Side-chain swaps in a minibinder against a Proteus DUF4440 protein

The target is a DUF4440 domain-containing protein from Proteus. Its binding site spans a helical surface and the neighbouring strands and loops.

Target sequence: MKILFDKLIEKEKTLHSETNRKNTDILVNLLHDDFIEICRSGVSVNKMETINSLTLENCRINIYSENYHCSYLNNDTVLLTYISYQLENKKKIKITYRSSIWIKNKEHHWQLRFHQGTAKNDA

Starting minibinder, 94 residues: GLVKKFKKFLKKMSKALKKLKKAVKKGKPKKTIRKLARKFLRINYDFILAQRASKKAIASLSSGRKRALRRIERRKRELRRAANAEGGMKGARI

A model of the two together, with the target as the first chain:
């Protein structure tokens, strides 16, 4: 049984949620202090930049995700991969291959340490 | 008190924003602009932590002081939006 993996997927989806991704307390708790994201745009952002950006989002964003795979890199480290997308007029857009590394901190809480999104090429 | 403490954070944010705006206007190197933007964001993050640490004290404040904190929060948001309009700020999307 992979109860932890299901919990980590739930936490990842919390960061996709329009209301939850704008919640400062949730972001401070879920993001590791050394968090780094390499965005679809190719820019690198840290925890402070991520919190500022997400909490100032004006647009409504519904992020959908599928094809989750989880594996331990060690007892305190999980690699999470999946595909995300948005919907525009019933069409999938912004299809993105995503990788996340979740780590267990000293207080035994799991936090997101690394995230990267790679845009799927649209032929 | 908390109102004075939070107003000090606003002053620090405003000063950091002025430095960022000045560097952008002068055409400073991108590395310098990004460094100034990150200094602004550090102050914003420290402010967030101070607010979280003060949740119980905030809850017990009078109505007038709670209104002052709401005005401070509006000003904080205005400063953040102005900083985001400058170069050197990067948007993240998880």
């Amino acid at each position: 049984m992979k109860i932890l993996f299901d919990k980590l997927i739930e936490k990842e989806k919390t960061l996709h949620s329009e209301t939850n991704r704008k919640n400062t307390d949730i972001l401070v708790n879920l993001l590791h202090d050394d968090f780094i994201e390499i965005c679809r745009s190719g820019v690198s952002v840290n925890k402070m930049e991520t919190i500022n950006s997400l909490t100032l989002e004006n647009c409504r964003i519904n992020i959908y995700s599928e094809n989750y795979h989880c594996s331990y890199l060690n007892n305190d480290t999980v690699l999470l991969t999946y595909i995300s997308y948005q919907l525009e007029n019933k069409k999938k857009i912004k299809i993105t291959y995503r990788s996340s590394i979740w780590i267990k901190n000293k207080e035994h809480h799991w936090q997101l340490r690394f995230h990267q999104g790679t845009a799927k090429n649209d032929a | 008190g908390l109102v004075k403490k939070f107003k000090k954070f606003l002053k620090k944010m405003s000063k950091a924003l002025k430095k960022l705006k000045k560097a952008v206007k002068k055409g400073k190197p991108k590395k310098t602009i990004r460094k100034l933007a990150r200094k602004f964001l550090r102050i914003n993050y420290d402010f967030i932590l101070a607010q979280r640490a003060s949740k119980k004290a905030i809850a017990s404040l009078s109505s007038g002081r709670k209104r002052a904190l709401r005005r401070i929060e509006r000003r904080k948001r205005e400063l953040r939006r102005a900083a985001n309009a400058e170069g050197g700020m990067k948007g993240a999307r998880i």

All structures and effects on binding here are computed predictions, not measurements.

At the start, binder helix 2 lies against target Thr24, Asp25 and Val28 and the stretch from Lys47 to Asn52. Helix 3 meets target Asn52, Thr55 and Leu56, while the binder's C-terminal tail reaches target Val43, Val45 and His115. Each variant is made from, and compared with, the best design so far, called the reference. Swaps are always in the binder.

1. Predicted affinity after Arg42Ile with Ala92His is reduced. In helix 2, Ile42 still rests on target Met48. In the tail, His92 keeps the backbone hydrogen bond to target Ser53 but trades target Val45 and Thr50 for Cys39. Binder Arg38 also loses its salt bridge to target Glu49. Either swap could be responsible.

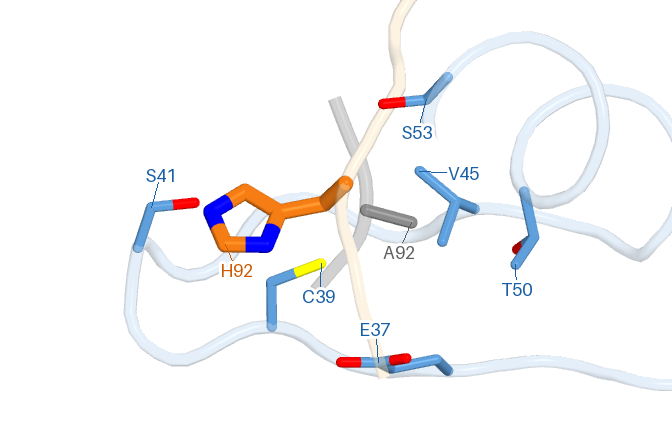
Ala92His near target Cys39, Val45, Thr50 and Ser53, with the old side chain gray, the new one orange and target residues blue. Here and below, any dashes link polar atoms that lie close in one sampled model; the text goes by what most predictions agree on, which may be fewer bonds.

2. Against the reference, the Ile48Val variant is predicted to bind far more weakly. This helix 2 position still contacts target Thr24, while binder Arg81 comes off target Leu56. Valine is a carbon shorter and may fill the space less well, though the contacts hardly explain so large a drop.

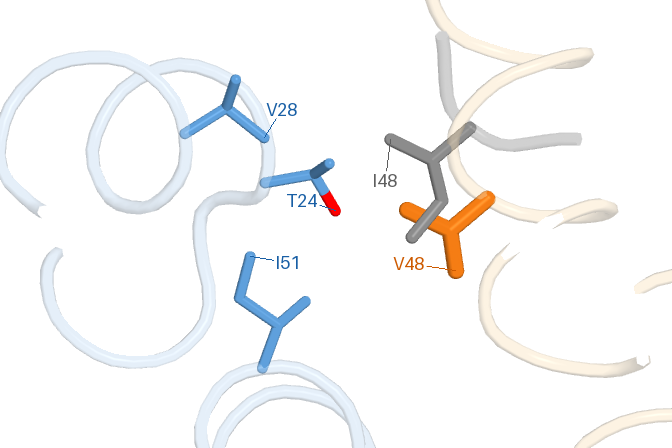
Ile48Val beside target Thr24, Val28 and Ile51.

3. The Arg80Tyr swap in helix 3 badly hurts modelled binding. Arginine hydrogen-bonds to target Asn52 and Thr55, whereas tyrosine only lies against target Asn52 and Leu56. Binder Leu41 and Asn44 gain hydrogen bonds to target Asn52, but binder Arg38 loses its salt bridge. A rigid ring probably cannot replace arginine's flexible hydrogen-bond donors.

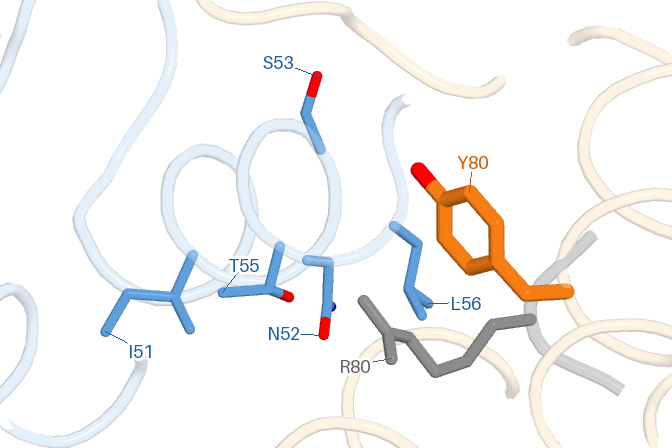
Arg80Tyr with target Asn52, Thr55 and Leu56.

4. Computationally, the binder carrying Arg81Lys binds comparably to the reference. The helix 3 arginine leans on target Leu56 and hydrogen-bonds to target Asn58, while lysine merely grazes that leucine. Those contacts appear dispensable, but the swap is not kept.

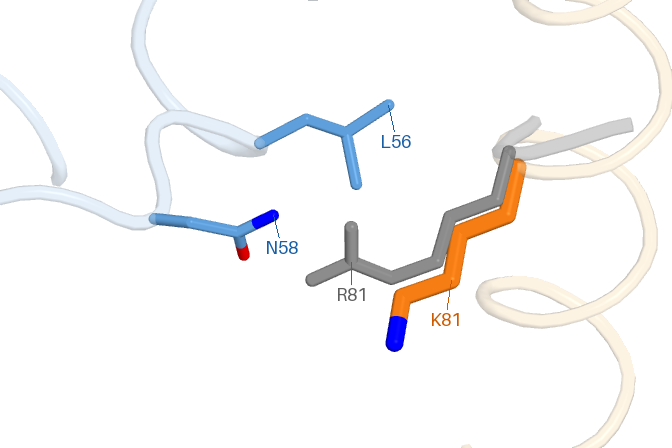
Arg81Lys near target Leu56 and Asn58.

5. Next is Arg93Trp in the tail, which greatly diminishes predicted binding. Arginine only skims the target here. Tryptophan settles against target Glu12, Leu15, His16, Leu112 and His115 and adds backbone hydrogen bonds. Meanwhile binder Tyr45 loses target Lys47 and binder Leu41 loses target Glu49. The contacts do not readily explain the drop, a reminder that more contact need not mean a better design.

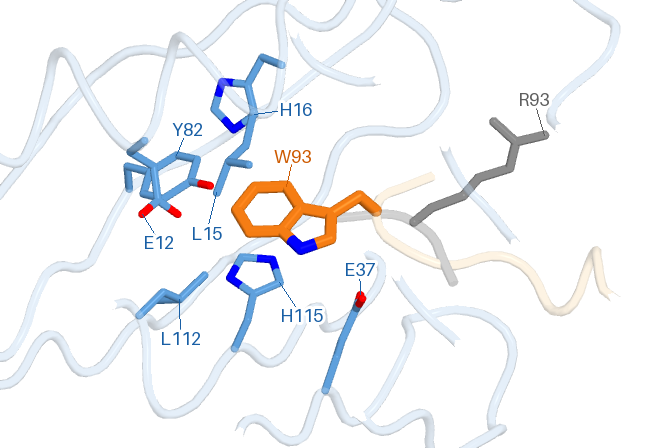
Arg93Trp among target Glu12, Leu15, His16, Leu112 and His115.

6. Predicted affinity after Arg52Val is improved. This helix 2 position gives up a salt bridge to target Asp25 and a hydrogen bond to target Asn29, and valine nestles against target Thr24, Asp25 and Val28. Binder Ile48 now reaches target Ile51, suggesting that a compact nonpolar side chain lets the helix seat better. Binder Leu41 and Asn44 also gain hydrogen bonds to target Asn52, though they do so in variants 3 and 5 too. This becomes the reference.

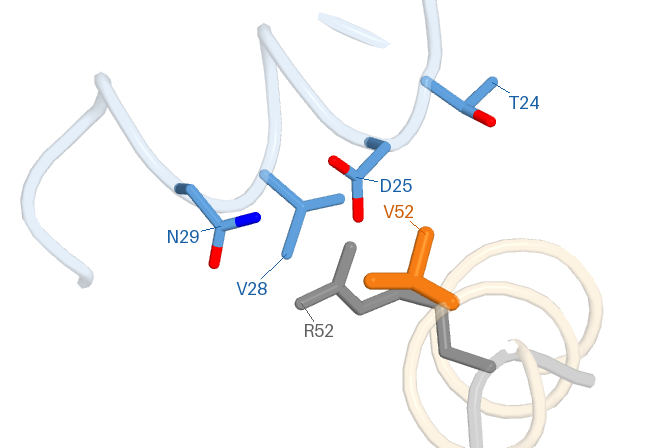
Arg52Val beside target Thr24, Asp25, Val28 and Asn29.

7. Compared with the new reference, the Ile48Ser variant is expected to bind much more weakly. Isoleucine sits against target Thr24 and Ile51, while serine scarcely reaches the threonine. Binder Lys90 also loses a salt bridge to target Glu49. Together with variant 2, this suggests that binder position 48 needs hydrophobic bulk.

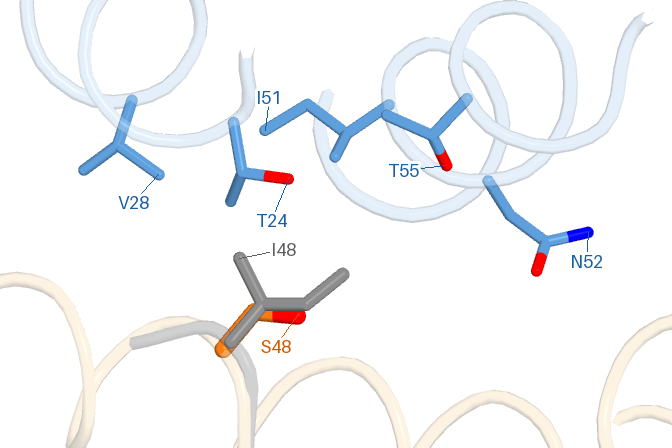
Ile48Ser near target Thr24, Val28 and Ile51.

8. The Asn84Ala swap sharply hurts predicted binding. In the reference, this helix 3 asparagine lies against target Leu56. With alanine the binder cannot be placed reliably, so the loss of that contact is only a plausible cause.

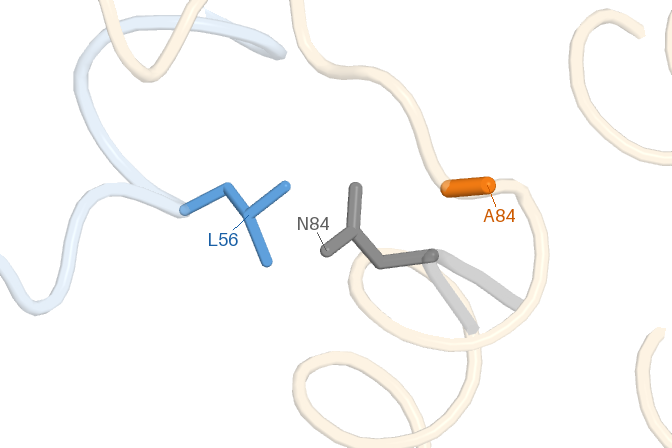
Ala at binder position 84 (Asn84Ala), overlaid on the earlier pose beside target Leu56.

9. Computationally, the binder carrying Val52Gln compares very unfavorably with the reference. Valine contacts target Thr24, Asp25 and Val28, but glutamine yields no trustworthy arrangement to inspect. Like the original arginine, it is long and polar, which fits a preference for something compact and nonpolar.

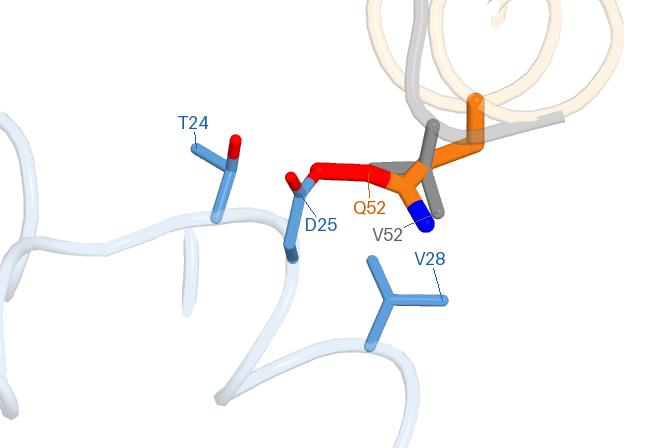
Val52Gln with target Thr24, Asp25 and Val28.

10. Now take Gly91Val in the tail: modelled binding is diminished. Glycine brushes target Val45 and Ser53, while valine finds no lasting partner. Binder Ala92 comes off target Val45, and binder Ile94 off target Leu15. A beta-branched residue may restrict the path the tail can take.

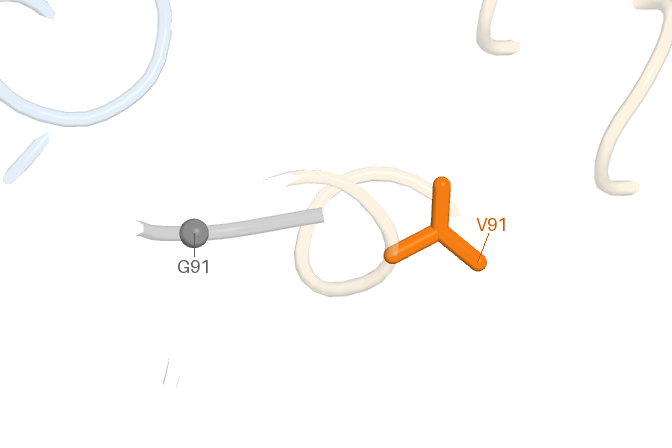
Gly91Val, with the old binder overlaid on the new pose and no target residue near enough to draw.

11. Predicted affinity after Arg42Ile with Ile94Val is greatly reduced. In the reference, binder Arg42 lies on target Met48, and the terminal Ile94 sits among target Leu15, Thr50, Leu54 and His115. The variant's placement is uncertain, and this pair alone cannot tell us which swap matters.

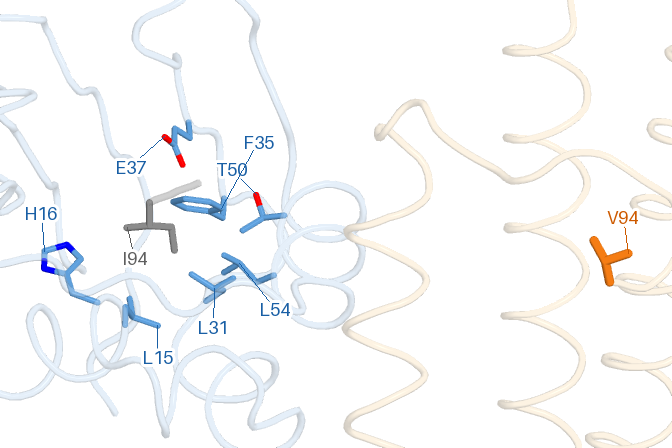
Ile94Val overlaid on the earlier pose, near target Leu15, Glu37, Thr50 and Leu54.

12. Against the reference, Arg42Ile alone is predicted to bind far more weakly. Again no dependable complex emerges. Arginine's long, flexible stem may suit target Met48 better than a branched side chain does. This swap is enough to account for variant 11, leaving the effect of Ile94Val unknown.

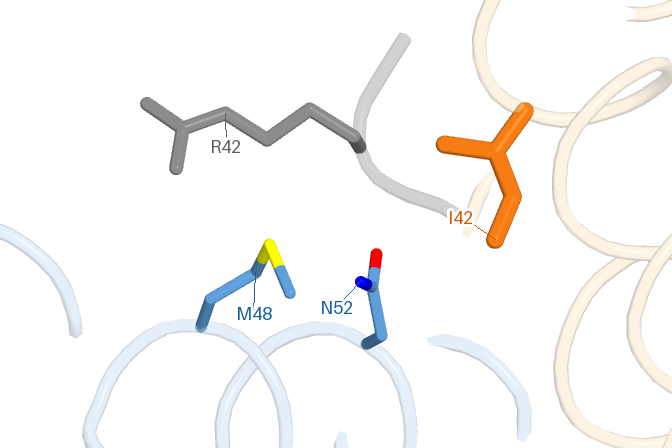
Arg42Ile overlaid on the earlier pose, near target Met48 and Asn52.

13. The Arg80Tyr swap, now in a binder carrying Val52, hurts predicted binding. Tyrosine again rests on target Asn52 and Leu56 without arginine's hydrogen bond to the Asn52 backbone. The penalty is milder than in variant 3, but its recurrence suggests that this bond matters.

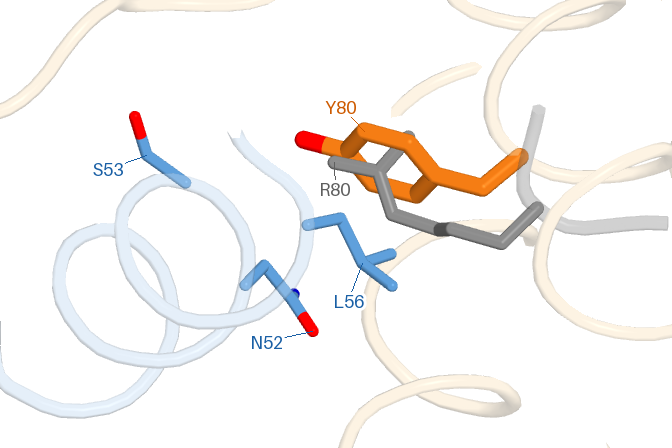
Arg80Tyr beside target Asn52, Ser53 and Leu56.

14. Computationally, the binder carrying Arg80Lys and Ala92Phe binds far less well than the reference. Binder Lys80 keeps the charge but loses the hydrogen bond to the target Asn52 backbone. Binder Phe92 loses both the contact with target Val45 and the backbone hydrogen bond to target Ser53. Lysine may be too short or phenylalanine too bulky, but their effects cannot be separated.

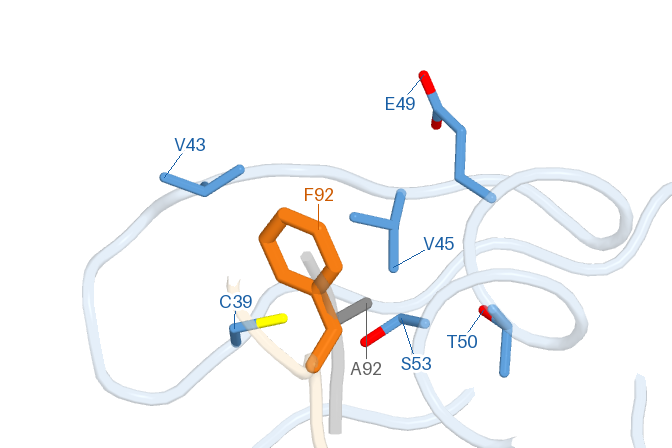
Ala92Phe near target Val43, Val45, Thr50 and Ser53.

15. Here Gly91Arg comes with Ile94Asp, and predicted binding is enhanced. Binder Arg91 makes only glancing contacts. Binder Asp94 leaves isoleucine's largely hydrophobic site for target Arg40, lying against it and forming backbone hydrogen bonds. Binder Arg93 now contacts target Leu15, with a salt bridge to target Glu12 and a backbone hydrogen bond to target Glu37. The rearranged tail seems to suit this charged patch, although neither swap can be credited alone. Both carry forward into the new reference.

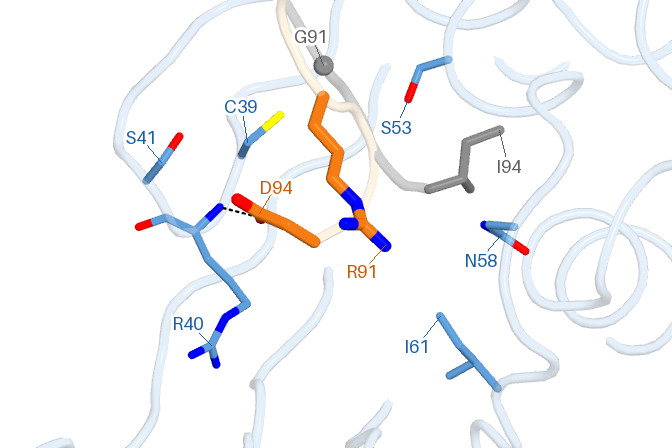
Ile94Asp and Gly91Arg near target Cys39, Arg40, Ser53 and Asn58, with the old binder overlaid on the new pose.

16. Predicted affinity after Arg42Val with Asp94Met is sharply reduced. The swaps replace the partners of target Met48 and Arg40, and the resulting complex is too uncertain to interpret. Valine is beta-branched like the isoleucine in variant 12, but losing the aspartate could matter as well.

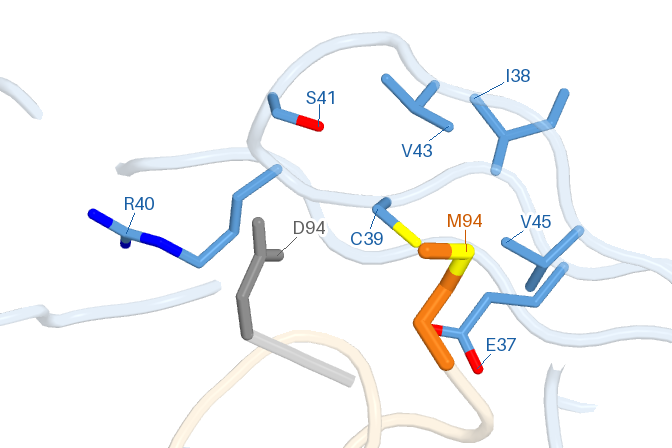
Asp94Met overlaid on the earlier pose, near target Glu37, Cys39 and Arg40.

17. Set against the reference, the variant with Arg80Asn and Arg91Met is expected to bind much more weakly. Binder Asn80 keeps target Leu56 but loses the bond to the target Asn52 backbone, and binder Met91 has no stable contact. The binder shifts, and its Arg38 and Arg81 lose salt bridges to target Glu49 and Glu57, respectively. This fits the other swaps at binder position 80, though Arg91Met may contribute.

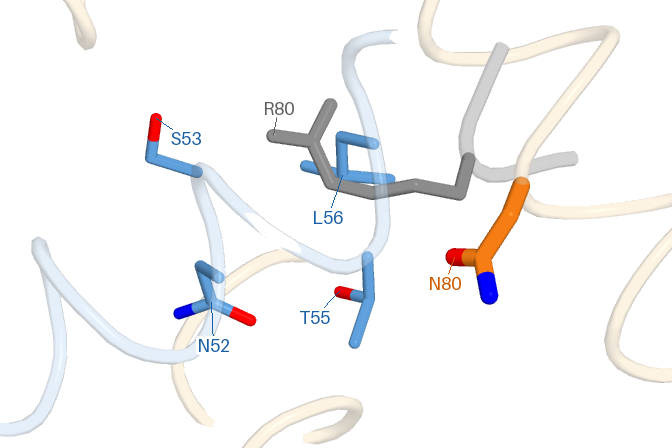
Arg80Asn with target Asn52, Ser53, Thr55 and Leu56.

18. Combining Tyr45His with Arg91His severely hurts modelled binding. In the reference, Tyr45 of helix 2 covers target Met48 and Ile51, while binder Arg91 is peripheral. A smaller, more polar histidine may cover that hydrophobic patch poorly, but with paired swaps and no reliable structure this remains a guess.

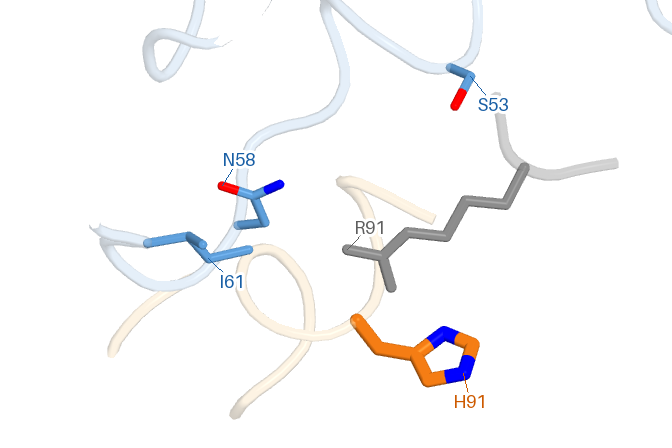
Arg91His overlaid on the earlier pose, near target Ser53, Asn58 and Ile61.

19. Computationally, the binder carrying Glu73Ala and Arg77Lys, both in helix 3, binds less well than the reference. Binder position 73 has no consistent target contact before or after. Binder Arg77 lies against target Arg21 despite their like charges, and lysine gives up that contact. Binder Arg38 also loses its salt bridge to target Glu49. The effect may be indirect, and it cannot be assigned to either swap.

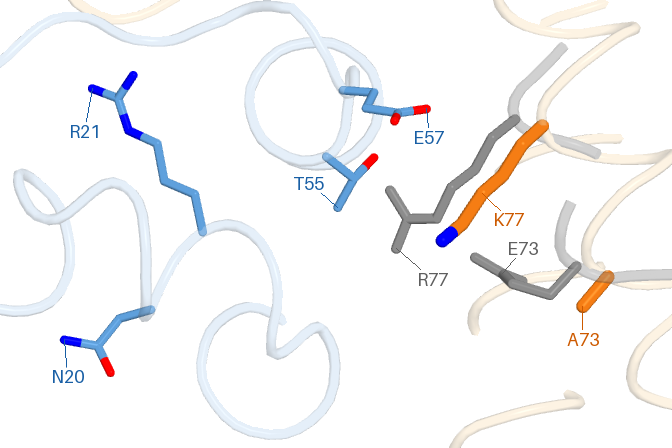
Arg77Lys and Glu73Ala with target Asn20, Arg21, Thr55 and Glu57.

The best design overall is variant 15, which carries Arg52Val, Gly91Arg and Ile94Asp. It is predicted to bind far better than the starting design, and its interface is modelled with confidence.

Final sequence: GLVKKFKKFLKKMSKALKKLKKAVKKGKPKKTIRKLARKFLRINYDFILAQVASKKAIASLSSGRKRALRRIERRKRELRRAANAEGGMKRARD

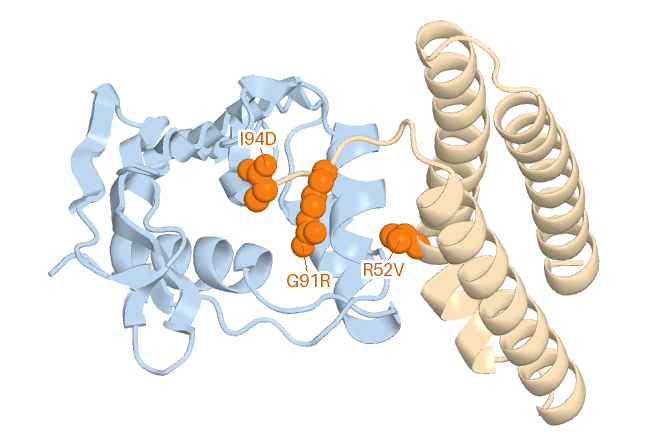
The final complex, with the target pale blue, the binder pale orange and side chains that differ from the start as orange spheres.

So what does this target want? Along binder helix 2, the predictions favor a well-fitted, mostly nonpolar face: compact Val52 against target Asp25 and Val28, the full bulk of Ile48 against target Ile51, and long Arg42 over target Met48. Aromatic Tyr45 probably belongs in this binder set, though it is never swapped alone. Binder Arg38 and Lys55 flank the face with salt bridges to target Glu49 and Asp25.

On helix 3, they favor binder Arg80, which hydrogen-bonds to the target Asn52 backbone, and binder Asn84 beside target Leu56. Binder position 81 tolerates lysine, at least in the starting design. In the tail, they favor Arg91 and Asp94 as a pair, with the aspartate at target Arg40 and binder Arg93 bridging to target Glu12 and Glu37.

The predictions argue against shrinking binder positions 48 or 84, long polar side chains at 52, isoleucine at 42, tyrosine at 80, valine at 91 and tryptophan at 93.